# Fitting a helical minibinder to a sigma factor

How can a small protein cover a greasy surface that has charged side chains all around it? Hydrophobic groups favor burial, while charges resist losing their water unless they find a partner. That is the problem posed by this site on a Sigma-70 family RNA polymerase sigma factor from Spirosomataceae.

The target sequence, which may be one domain of the protein: MFEVIKDIEIWESFRNGDEDAYSILYREHVGAMYRYGMSLSSLSEYFVFDCIHDVFTEIWAKRATITTPTNIRSYLLKALKNRMQNQILRRESKFLPIKDGEFDELWEDSVSDEMAFFNNYGFSKEELVNKLIAQLPPRQQEALRLRFVEELEYSEVANVMSINRQSAQNLVVRAVEKLRKTFPSLNL

The starting binder, 90 residues long: MFEELLRDLVRLLRENDGDDPETRRRAFNYVAALVKEADGRLNADEFAERLVDGLRRAGFSPRDVEKYRELFRGFYVATNILRFRNGELR

Folding the sequences together gives this model.
């Protein structure tokens, strides 16, 4: 439990070679990076952890020259995404990423009725929502996870996804509309 | 009110098998009420930490604390997505 206002101070200590600050950055962000990385690819958790550790190795090596980001969380998530994409491209023949929007139309019809699914399998509302998110079109799923799972503001969602802010907001709205149409009776 | 609900949740989980379906249903109701009491003043990590602090003080093992942390975080996220769907969040 540490104050949010010290994020920049921890970053500056890390830039000056403070290994404790580097460890704090890792501990504070590895959870988010893992969740996001696992959501981007069907590859193993070992691949995701290797990429996370590559990101931290690189920022340590370049610590003196990195411009201080305005949002450390979104910077690290974007760095992870870029690292994962680069590694997949180097292996092109075996691990092609799903292209943006290519699955959107194919997945919309596979979502189960919420009431039958909820009642027949005993899933909690949390488990049902997680299954629904996983079945969303890839870009809508990514935007929704960044906005609500990682709690980034729309400008930072846009930054991680390399899109403009309005597009990030539209993706989230469309994702939630699919949840509403599929599960109109699911309430909290 | 938040601390009272948390104490009740912790007692429920302490005195019952957390995998029992009725216990799970009751626990979900307490967590939903706790999310409502937080009223957007906590982020997902802060919410989960506040709840697992109660479990930790009640003597739950570190393994159980981490299991419940992920569960509580997931409930908070799911609740906020549904609230956004319903027009209650931006």
């Amino acid at each position: 439990m540490f104050e949010v206002i010290k994020d920049i101070e921890i970053w500056e200590s890390f830039r000056n070679g403070d290994e404790d600050a580097y460890s704090i950055l890792y501990r504070e962000h590895v959870g988010a990076m893992y969740r996001y990385g696992m959501s981007l690819s069907s590859l193993s958790e070992y691949f995701v952890f290797d990429c996370i550790h590559d990101v931290f190795t690189e920022i340590w090596a370049k610590r003196a020259t990195i411009t201080t980001p305005t949002n450390i969380r979104s910077y690290l998530l974007k760095a992870l995404k870029n690292r994962m994409q680069n590694q997949i491209l180097r292996r092109e023949s075996k691990f092609l990423p799903i292209k943006d929007g290519e699955f959107d139309e194919l997945w919309e019809d596979s979502v189960s009725d919420e009431m039958a699914f909820f009642n027949n399998y005993g899933f909690s509302k949390e488990e049902l929502v997680n299954k629904l998110i996983a079945q969303l079109p890839p870009r809508q799923q990514e935007a929704l996870r960044l906005r609500f799972v990682e709690e980034l503001e729309y400008s930072e969602v846009a930054n991680v996804m390399s899109i403009n802010r309005q597009s990030a907001q539209n993706l989230v709205v469309r994702a939630v509309e699919k949840l509403r149409k599929t599960f109109p009776s699911l309430n909290l | 009110m938040f601390e009272e609900l948390l104490r009740d949740l912790v007692r429920l989980l302490r005195e019952n098998d957390g995998d029992d379906p009725e216990t799970r249903r009751r626990a979900f109701n307490y967590v939903a009420a706790l999310v409502k009491e937080a009223d957007g003043r906590l982020n997902a990590d802060e919410f989960a930490e506040r709840l697992v602090d109660g479990l930790r003080r009640a003597g739950f093992s570190p393994r159980d604390v981490e299991k419940y942390r992920e569960l509580f975080r997931g409930f908070y996220v799911a609740t906020n997505i549904l609230r956004f769907r319903n027009g209650e969040l931006r």

The binder's fourth helix lies along the target's Val129, Phe148, Val149, Val176 and Leu186, with Glu126, Glu151 and Arg180 nearby. All structures and effects here are computed, from comparisons of predicted interfaces, and none is measured. Each variant carries substitutions in the binder and is compared with the reference, the best design so far.

## L82M

What happens when Leu82, in the fourth helix, becomes methionine? Binding is predicted to strengthen greatly. Met82 keeps leucine's contacts with the target's Val129, Leu186 and Leu188 and adds Lys125, perhaps because an unbranched chain reaches farther. The binder's Phe28 also gains Lys125, Glu126 and Leu188. This variant becomes the reference.

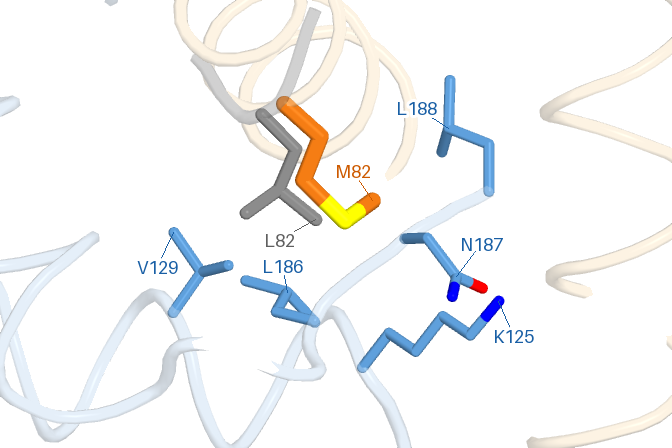
L82M beside Lys125, Val129, Leu186 and Leu188, with the old side chain gray, the new one orange and target residues blue. Only one of the repeated predictions is pictured each time, with dashes for its possible hydrogen bonds; some don't hold up in repeat predictions, and the text doesn't count them.

## R24Y and K36L

How does the second helix take R24Y with K36L? The pair is predicted to weaken binding sharply. Arg24 only grazed the target's Glu127, and Lys36 rested on its Leu188; neither replacement holds a contact. The binder shifts, and its Phe28 also leaves Leu188. The reference stays.

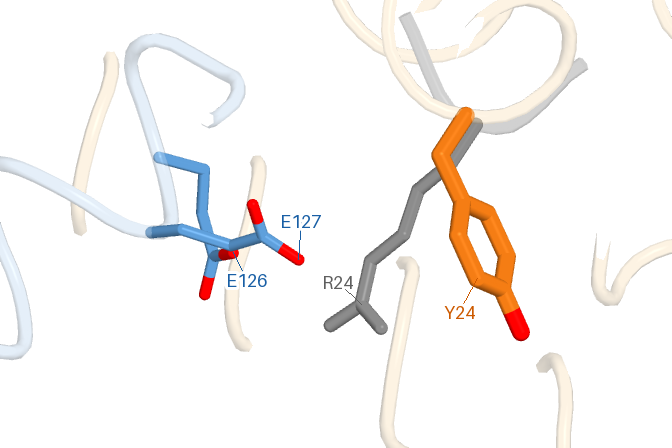
R24Y near the target's Glu126 and Glu127.

## F84A

What follows from trimming Phe84 to alanine? Predicted binding becomes far weaker. The ring covered the target's Phe148, Val172 and Val176, and without it no reliable bound arrangement emerges. This reference seems to depend on that hydrophobic cover, and Phe84 stays.

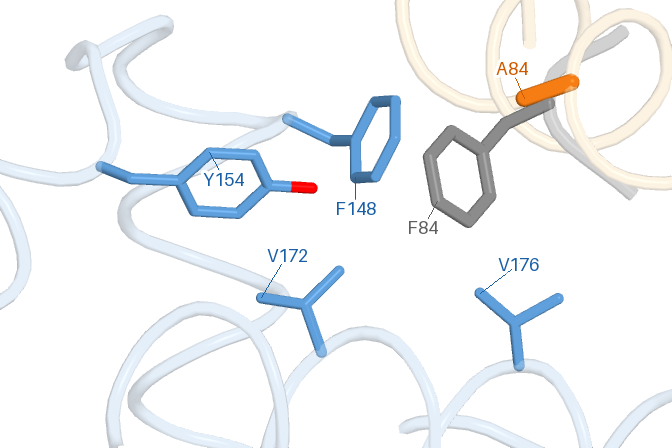
F84A, overlaid on the reference pose, with the target's Phe148, Val172 and Val176.

## F28V and R85Y

What do F28V and R85Y do together? They are predicted to weaken binding greatly. Val28 gives up the ring's contacts with the target's Lys125, Glu126 and Leu188. Tyr85 still meets Val176 and Arg180, but loses arginine's hydrogen bonds to the target backbone at Phe183, Pro184 and Leu186. Either loss could matter, and neither substitution is kept.

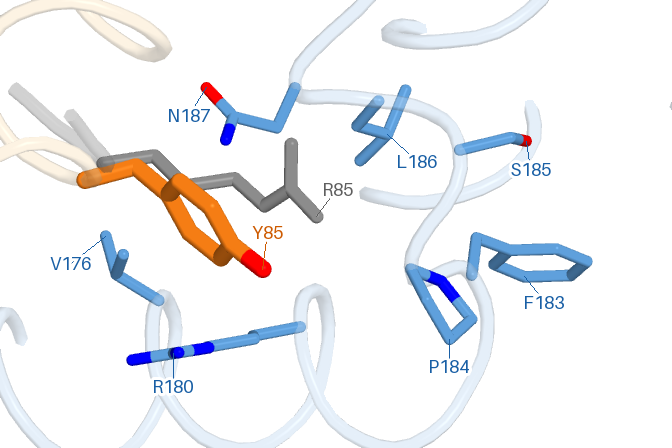
R85Y with the target's Val176, Arg180, Phe183, Pro184 and Leu186.

## G74K

How does lysine fare in place of Gly74, which just brushes the target's Glu126? Binding is predicted to be much weaker. A salt bridge might seem within reach, yet the complex has no dependable pose, so contacts cannot explain the result. Glycine remains.

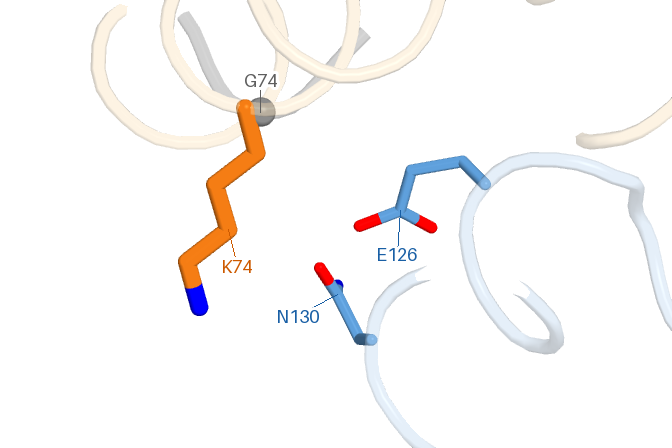
G74K, overlaid on the reference pose, near the target's Glu126 and Asn130.

## A44L and R85M

What comes of pairing A44L with R85M? The variant is predicted to strengthen binding. Leu44, in the third helix, keeps a backbone hydrogen bond to the target's Glu151 and adds packing against Val149. Met85 forfeits several hydrogen bonds but gains Leu179, and no longer puts a positive charge beside the target's Arg180. The binder's Asp45 also pairs with Arg35. The credit cannot be divided, and both substitutions enter the reference.

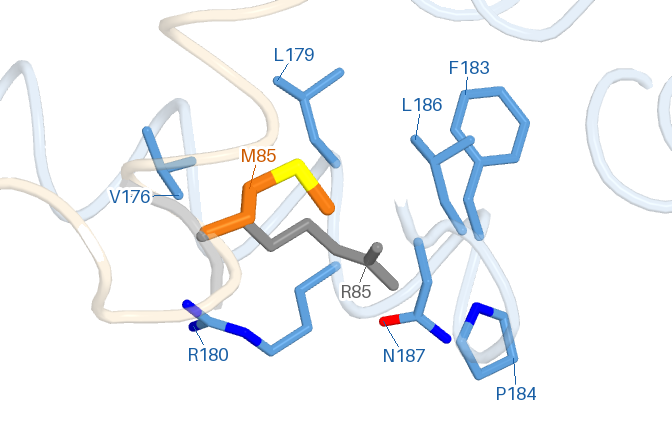
R85M among the target's Val176, Leu179, Arg180 and Leu186.

## N80Y

Asn80 lies at the edge of the target's Phe148, so what does tyrosine do there? It is predicted to weaken binding substantially. The rings do meet, but the binder's Thr79 loses the target's Leu188. Perhaps the bulk unsettles the helix, though these contacts hardly explain so large an effect. Asn80 stays.

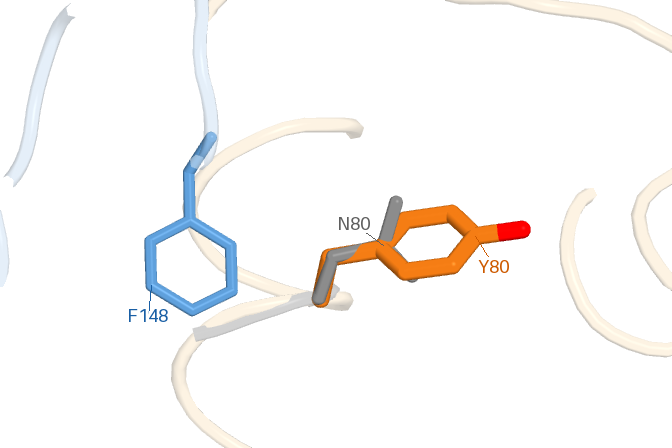
N80Y beside the target's Phe148.

## E46P and F75L

Where do E46P and F75L lead? To weaker predicted binding. Pro46 removes a negative charge near the target's Glu3, and Leu75 touches Glu126 as phenylalanine did, but the binder's Thr79 and Met82 lose Leu188 and Val129, respectively. Proline may strain the third helix, although its effect is not isolated. Both are dropped.

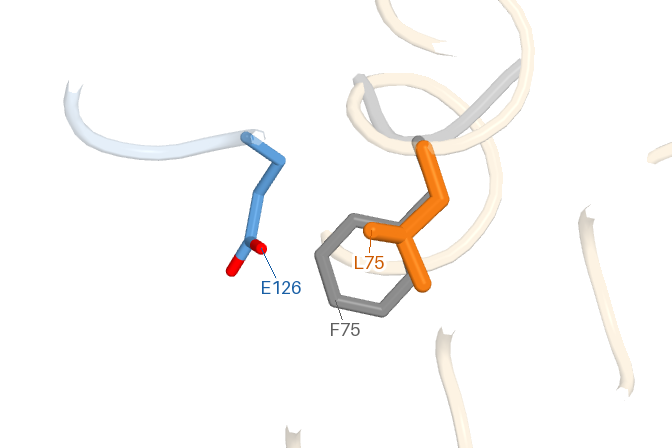
F75L against the target's Glu126.

## E46R, G74R and F84A

What happens when E46R, G74R and F84A come together? Binding is predicted to strengthen. Arg46 replaces a repulsion from the target's Glu3 with salt bridges to Glu3 and Glu28. Arg74 only skims Glu126 and Glu127, and Ala84 retains just Phe148. Meanwhile, the binder's Asn80 gains a hydrogen bond to the Phe148 backbone, Ile81 reaches Ile133, and Leu44 moves from Val149 and Glu151 to Arg35.

F84A alone was costly in an earlier reference, so its effect evidently depends on context. The new salt bridges may compensate, but no substitution can be credited alone. All three join the reference.

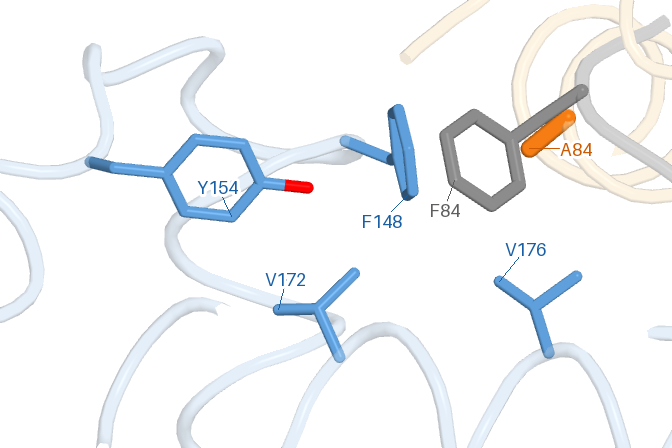
F84A with the target's Phe148, Tyr154, Val172 and Val176.

## Y68F, M82R and A84E

How does the fourth helix respond to Y68F, M82R and A84E? Predicted binding weakens drastically, and no trustworthy pose is found. Tyr68 had no stable target contact, whereas Met82 lay among the target's Val129, Leu186 and Leu188, and Ala84 against Phe148. Two new charges on that greasy face are a plausible cause. None is retained.

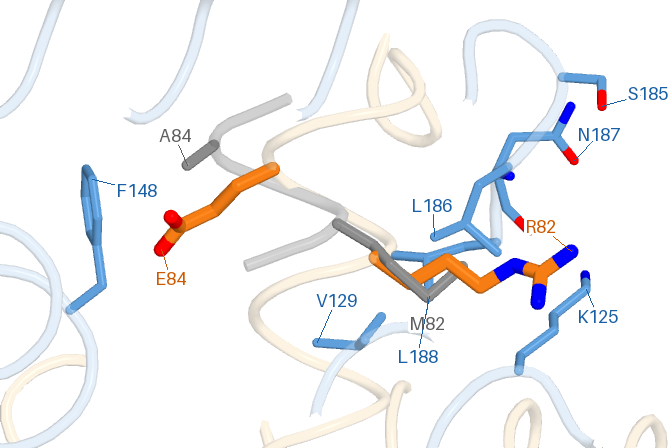
M82R and A84E, overlaid on the reference pose, with the target's Lys125, Val129, Phe148 and Leu188.

## F28L, L44F and Y76F

What is the effect of F28L, L44F and Y76F? A large predicted weakening of binding. Leu28 no longer reaches the target's Leu188, Phe44 trades packing on Arg35 for a backbone bond to Glu151, and Phe76 lacks the hydroxyl that bonded to Glu151. The binder's Asp45 and Arg46 also lose their bridges to Arg35 and Glu28. The reference stands.

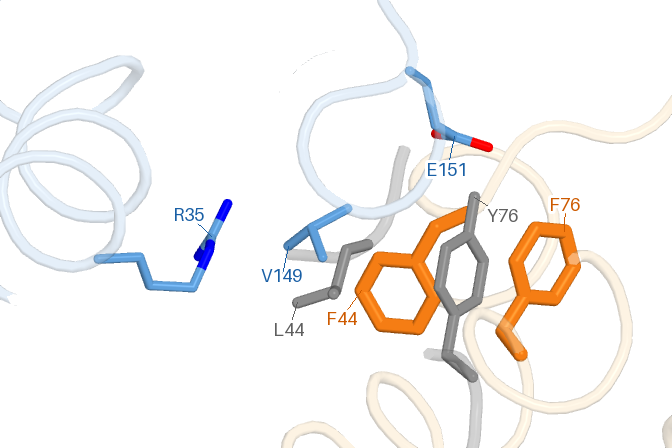
L44F and Y76F near the target's Arg35, Val149 and Glu151.

## R63E, M82L and M85I

What about R63E with M82L and M85I? Predicted binding is essentially unchanged. Position 63 makes no lasting contact either way. Leu82 keeps the target's Val129 but loses its other partners, Ile85 keeps Leu179, and both pick up Phe183. The new packing may offset the old, and the reference is retained.

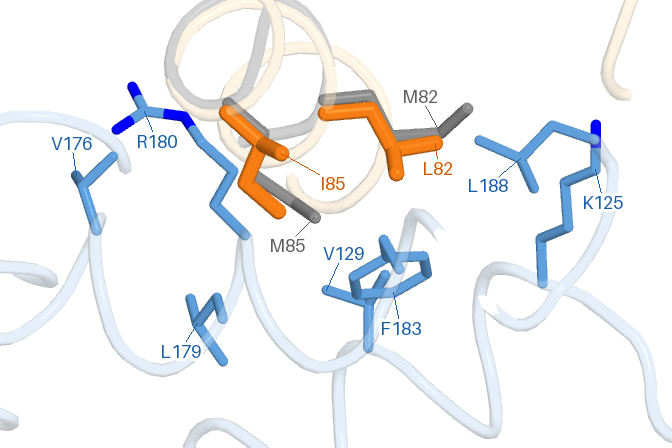
M82L and M85I with the target's Val129, Leu179, Arg180 and Phe183.

## M82E

What does a negative charge do at position 82? Binding is predicted to stay about the same. Glu82 abandons methionine's broad packing but forms a salt bridge with the target's Lys125, which seems to be a fair exchange. Met82 stays.

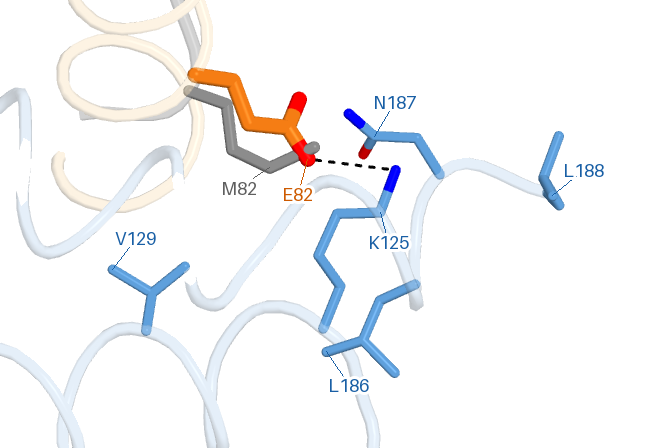
M82E with the target's Lys125, Val129, Leu186 and Leu188.

## T79A and L89I

How do T79A and L89I compare with the reference? They are predicted to weaken binding. Ile89, in the terminal loop, touches the target's Phe148 as leucine did, but Ala79 loses Leu188. The binder's Phe28 leaves Leu188 too, and Met82 leaves Val129, suggesting a looser fit on that side. Neither is adopted.

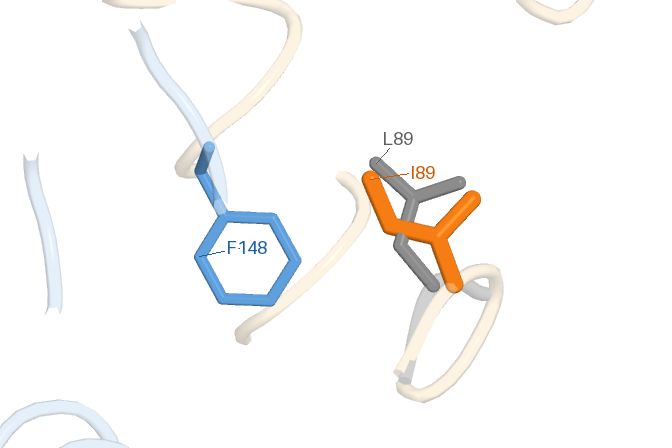
L89I beside the target's Phe148.

## R46A, Y76F and M82R

What results from R46A, Y76F and M82R? The variant is predicted to bind far more weakly. Ala46 cannot bridge to the target's Glu3 and Glu28, Phe76 cannot hydrogen-bond to Glu151, and Arg82 keeps only Leu188. Unlike glutamate, arginine at 82 would also repel the target's Lys125. Any of these could contribute, and all are discarded.

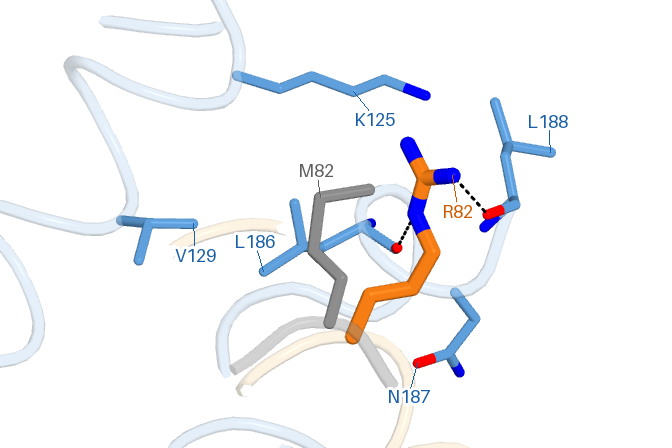
M82R with the target's Lys125, Val129, Leu186 and Leu188.

## R46E and N86D

What changes with R46E and N86D? Binding is predicted to weaken. Glu46 gives up the salt bridges and again places a like charge near the target's Glu3, while Asp86 loses only faint contacts around Asn187. The charge reversal is the likelier cause, though it is not tested alone. The reference holds.

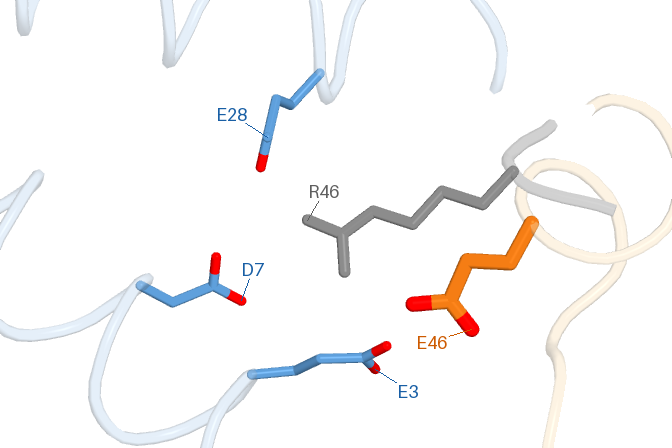
R46E near the target's Glu3, Asp7 and Glu28.

## R41Q, A84E and L89I

How does the interface take R41Q, A84E and L89I? Predicted binding falls steeply. Gln41 loses a glancing loop contact with the target's Glu3, and Ile89 comes off Phe148. Glu84 lies against Phe148 and Val176, where shedding water from its charge is probably costly. The binder's Asn80 also loses its hydrogen bond to Phe148. None carries forward.

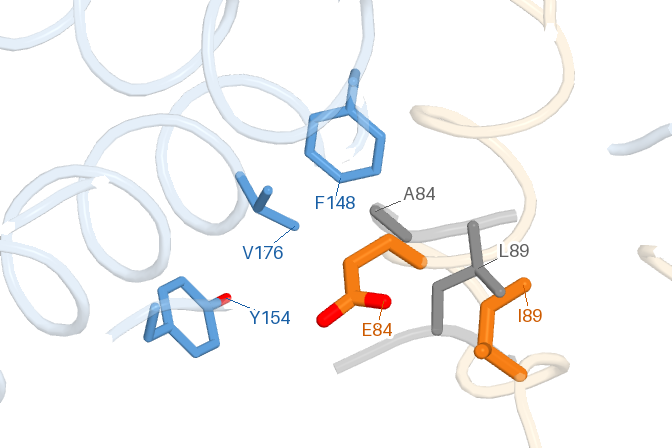
A84E and L89I with the target's Phe148, Tyr154 and Val176.

## N43D and A78F

What do N43D and A78F bring? Binding is predicted to weaken severely. Loop residue 43 stays marginal to the interface. Phe78 adds the target's Lys125 to alanine's contacts with Glu126 and Val129, but the binder's Thr79, Asn80 and Ile81 lose contacts with Leu188, Phe148 and Val129, respectively. The ring may wedge the helix away. The reference is kept.

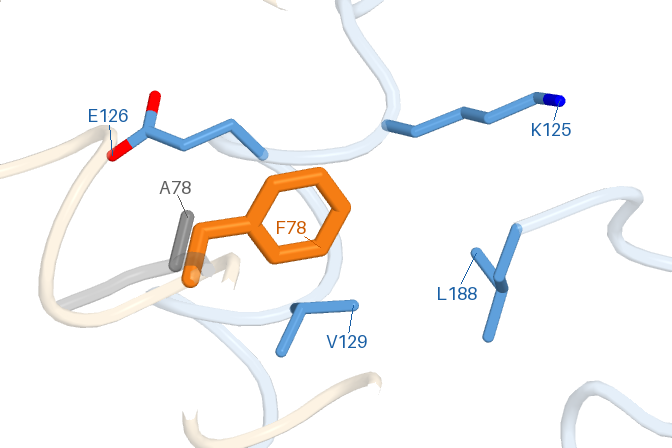
A78F against the target's Lys125, Glu126 and Val129.

## What this target wants from a binder

The best design carries A44L, E46R, G74R, L82M, F84A and R85M, and is predicted to bind far more strongly than the start.

Its sequence: MFEELLRDLVRLLRENDGDDPETRRRAFNYVAALVKEADGRLNLDRFAERLVDGLRRAGFSPRDVEKYRELFRRFYVATNIMRAMNGELR

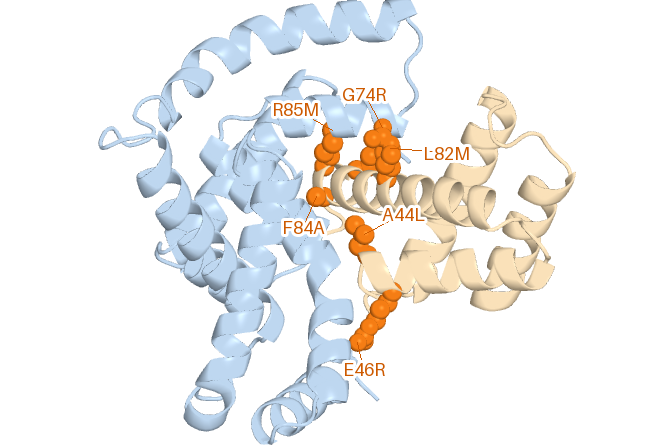
The final complex, with the target pale blue, the binder pale orange and side chains that differ from the start as orange spheres.

The predictions favor a largely hydrophobic fourth helix. The binder's Ile81 covers the target's Val129, Ile133, Leu144 and Phe148, while Met85 meets Leu179 and Leu186. Position 82 suits methionine, which spans Lys125 to Leu188, or glutamate paired with Lys125. Modest side chains appear to suit 78 and 80, and the binder's Phe28 and Thr79 hold the target's Leu188. Alanine serves at 84 in the final context, although an earlier design needed phenylalanine.

Around this core, the predictions favor matched polar groups: the binder's Arg46 with the target's Glu3 and Glu28, Asp45 with Arg35, and Tyr76 with Glu151.

They disfavor tyrosine at 80 and, in combinations that leave individual blame uncertain, phenylalanine at 78, arginine at 82, glutamate at 46 or 84, smaller side chains at 28 and loss of the Tyr76 hydroxyl. An added contact seems to help only when the neighboring contacts survive or are replaced.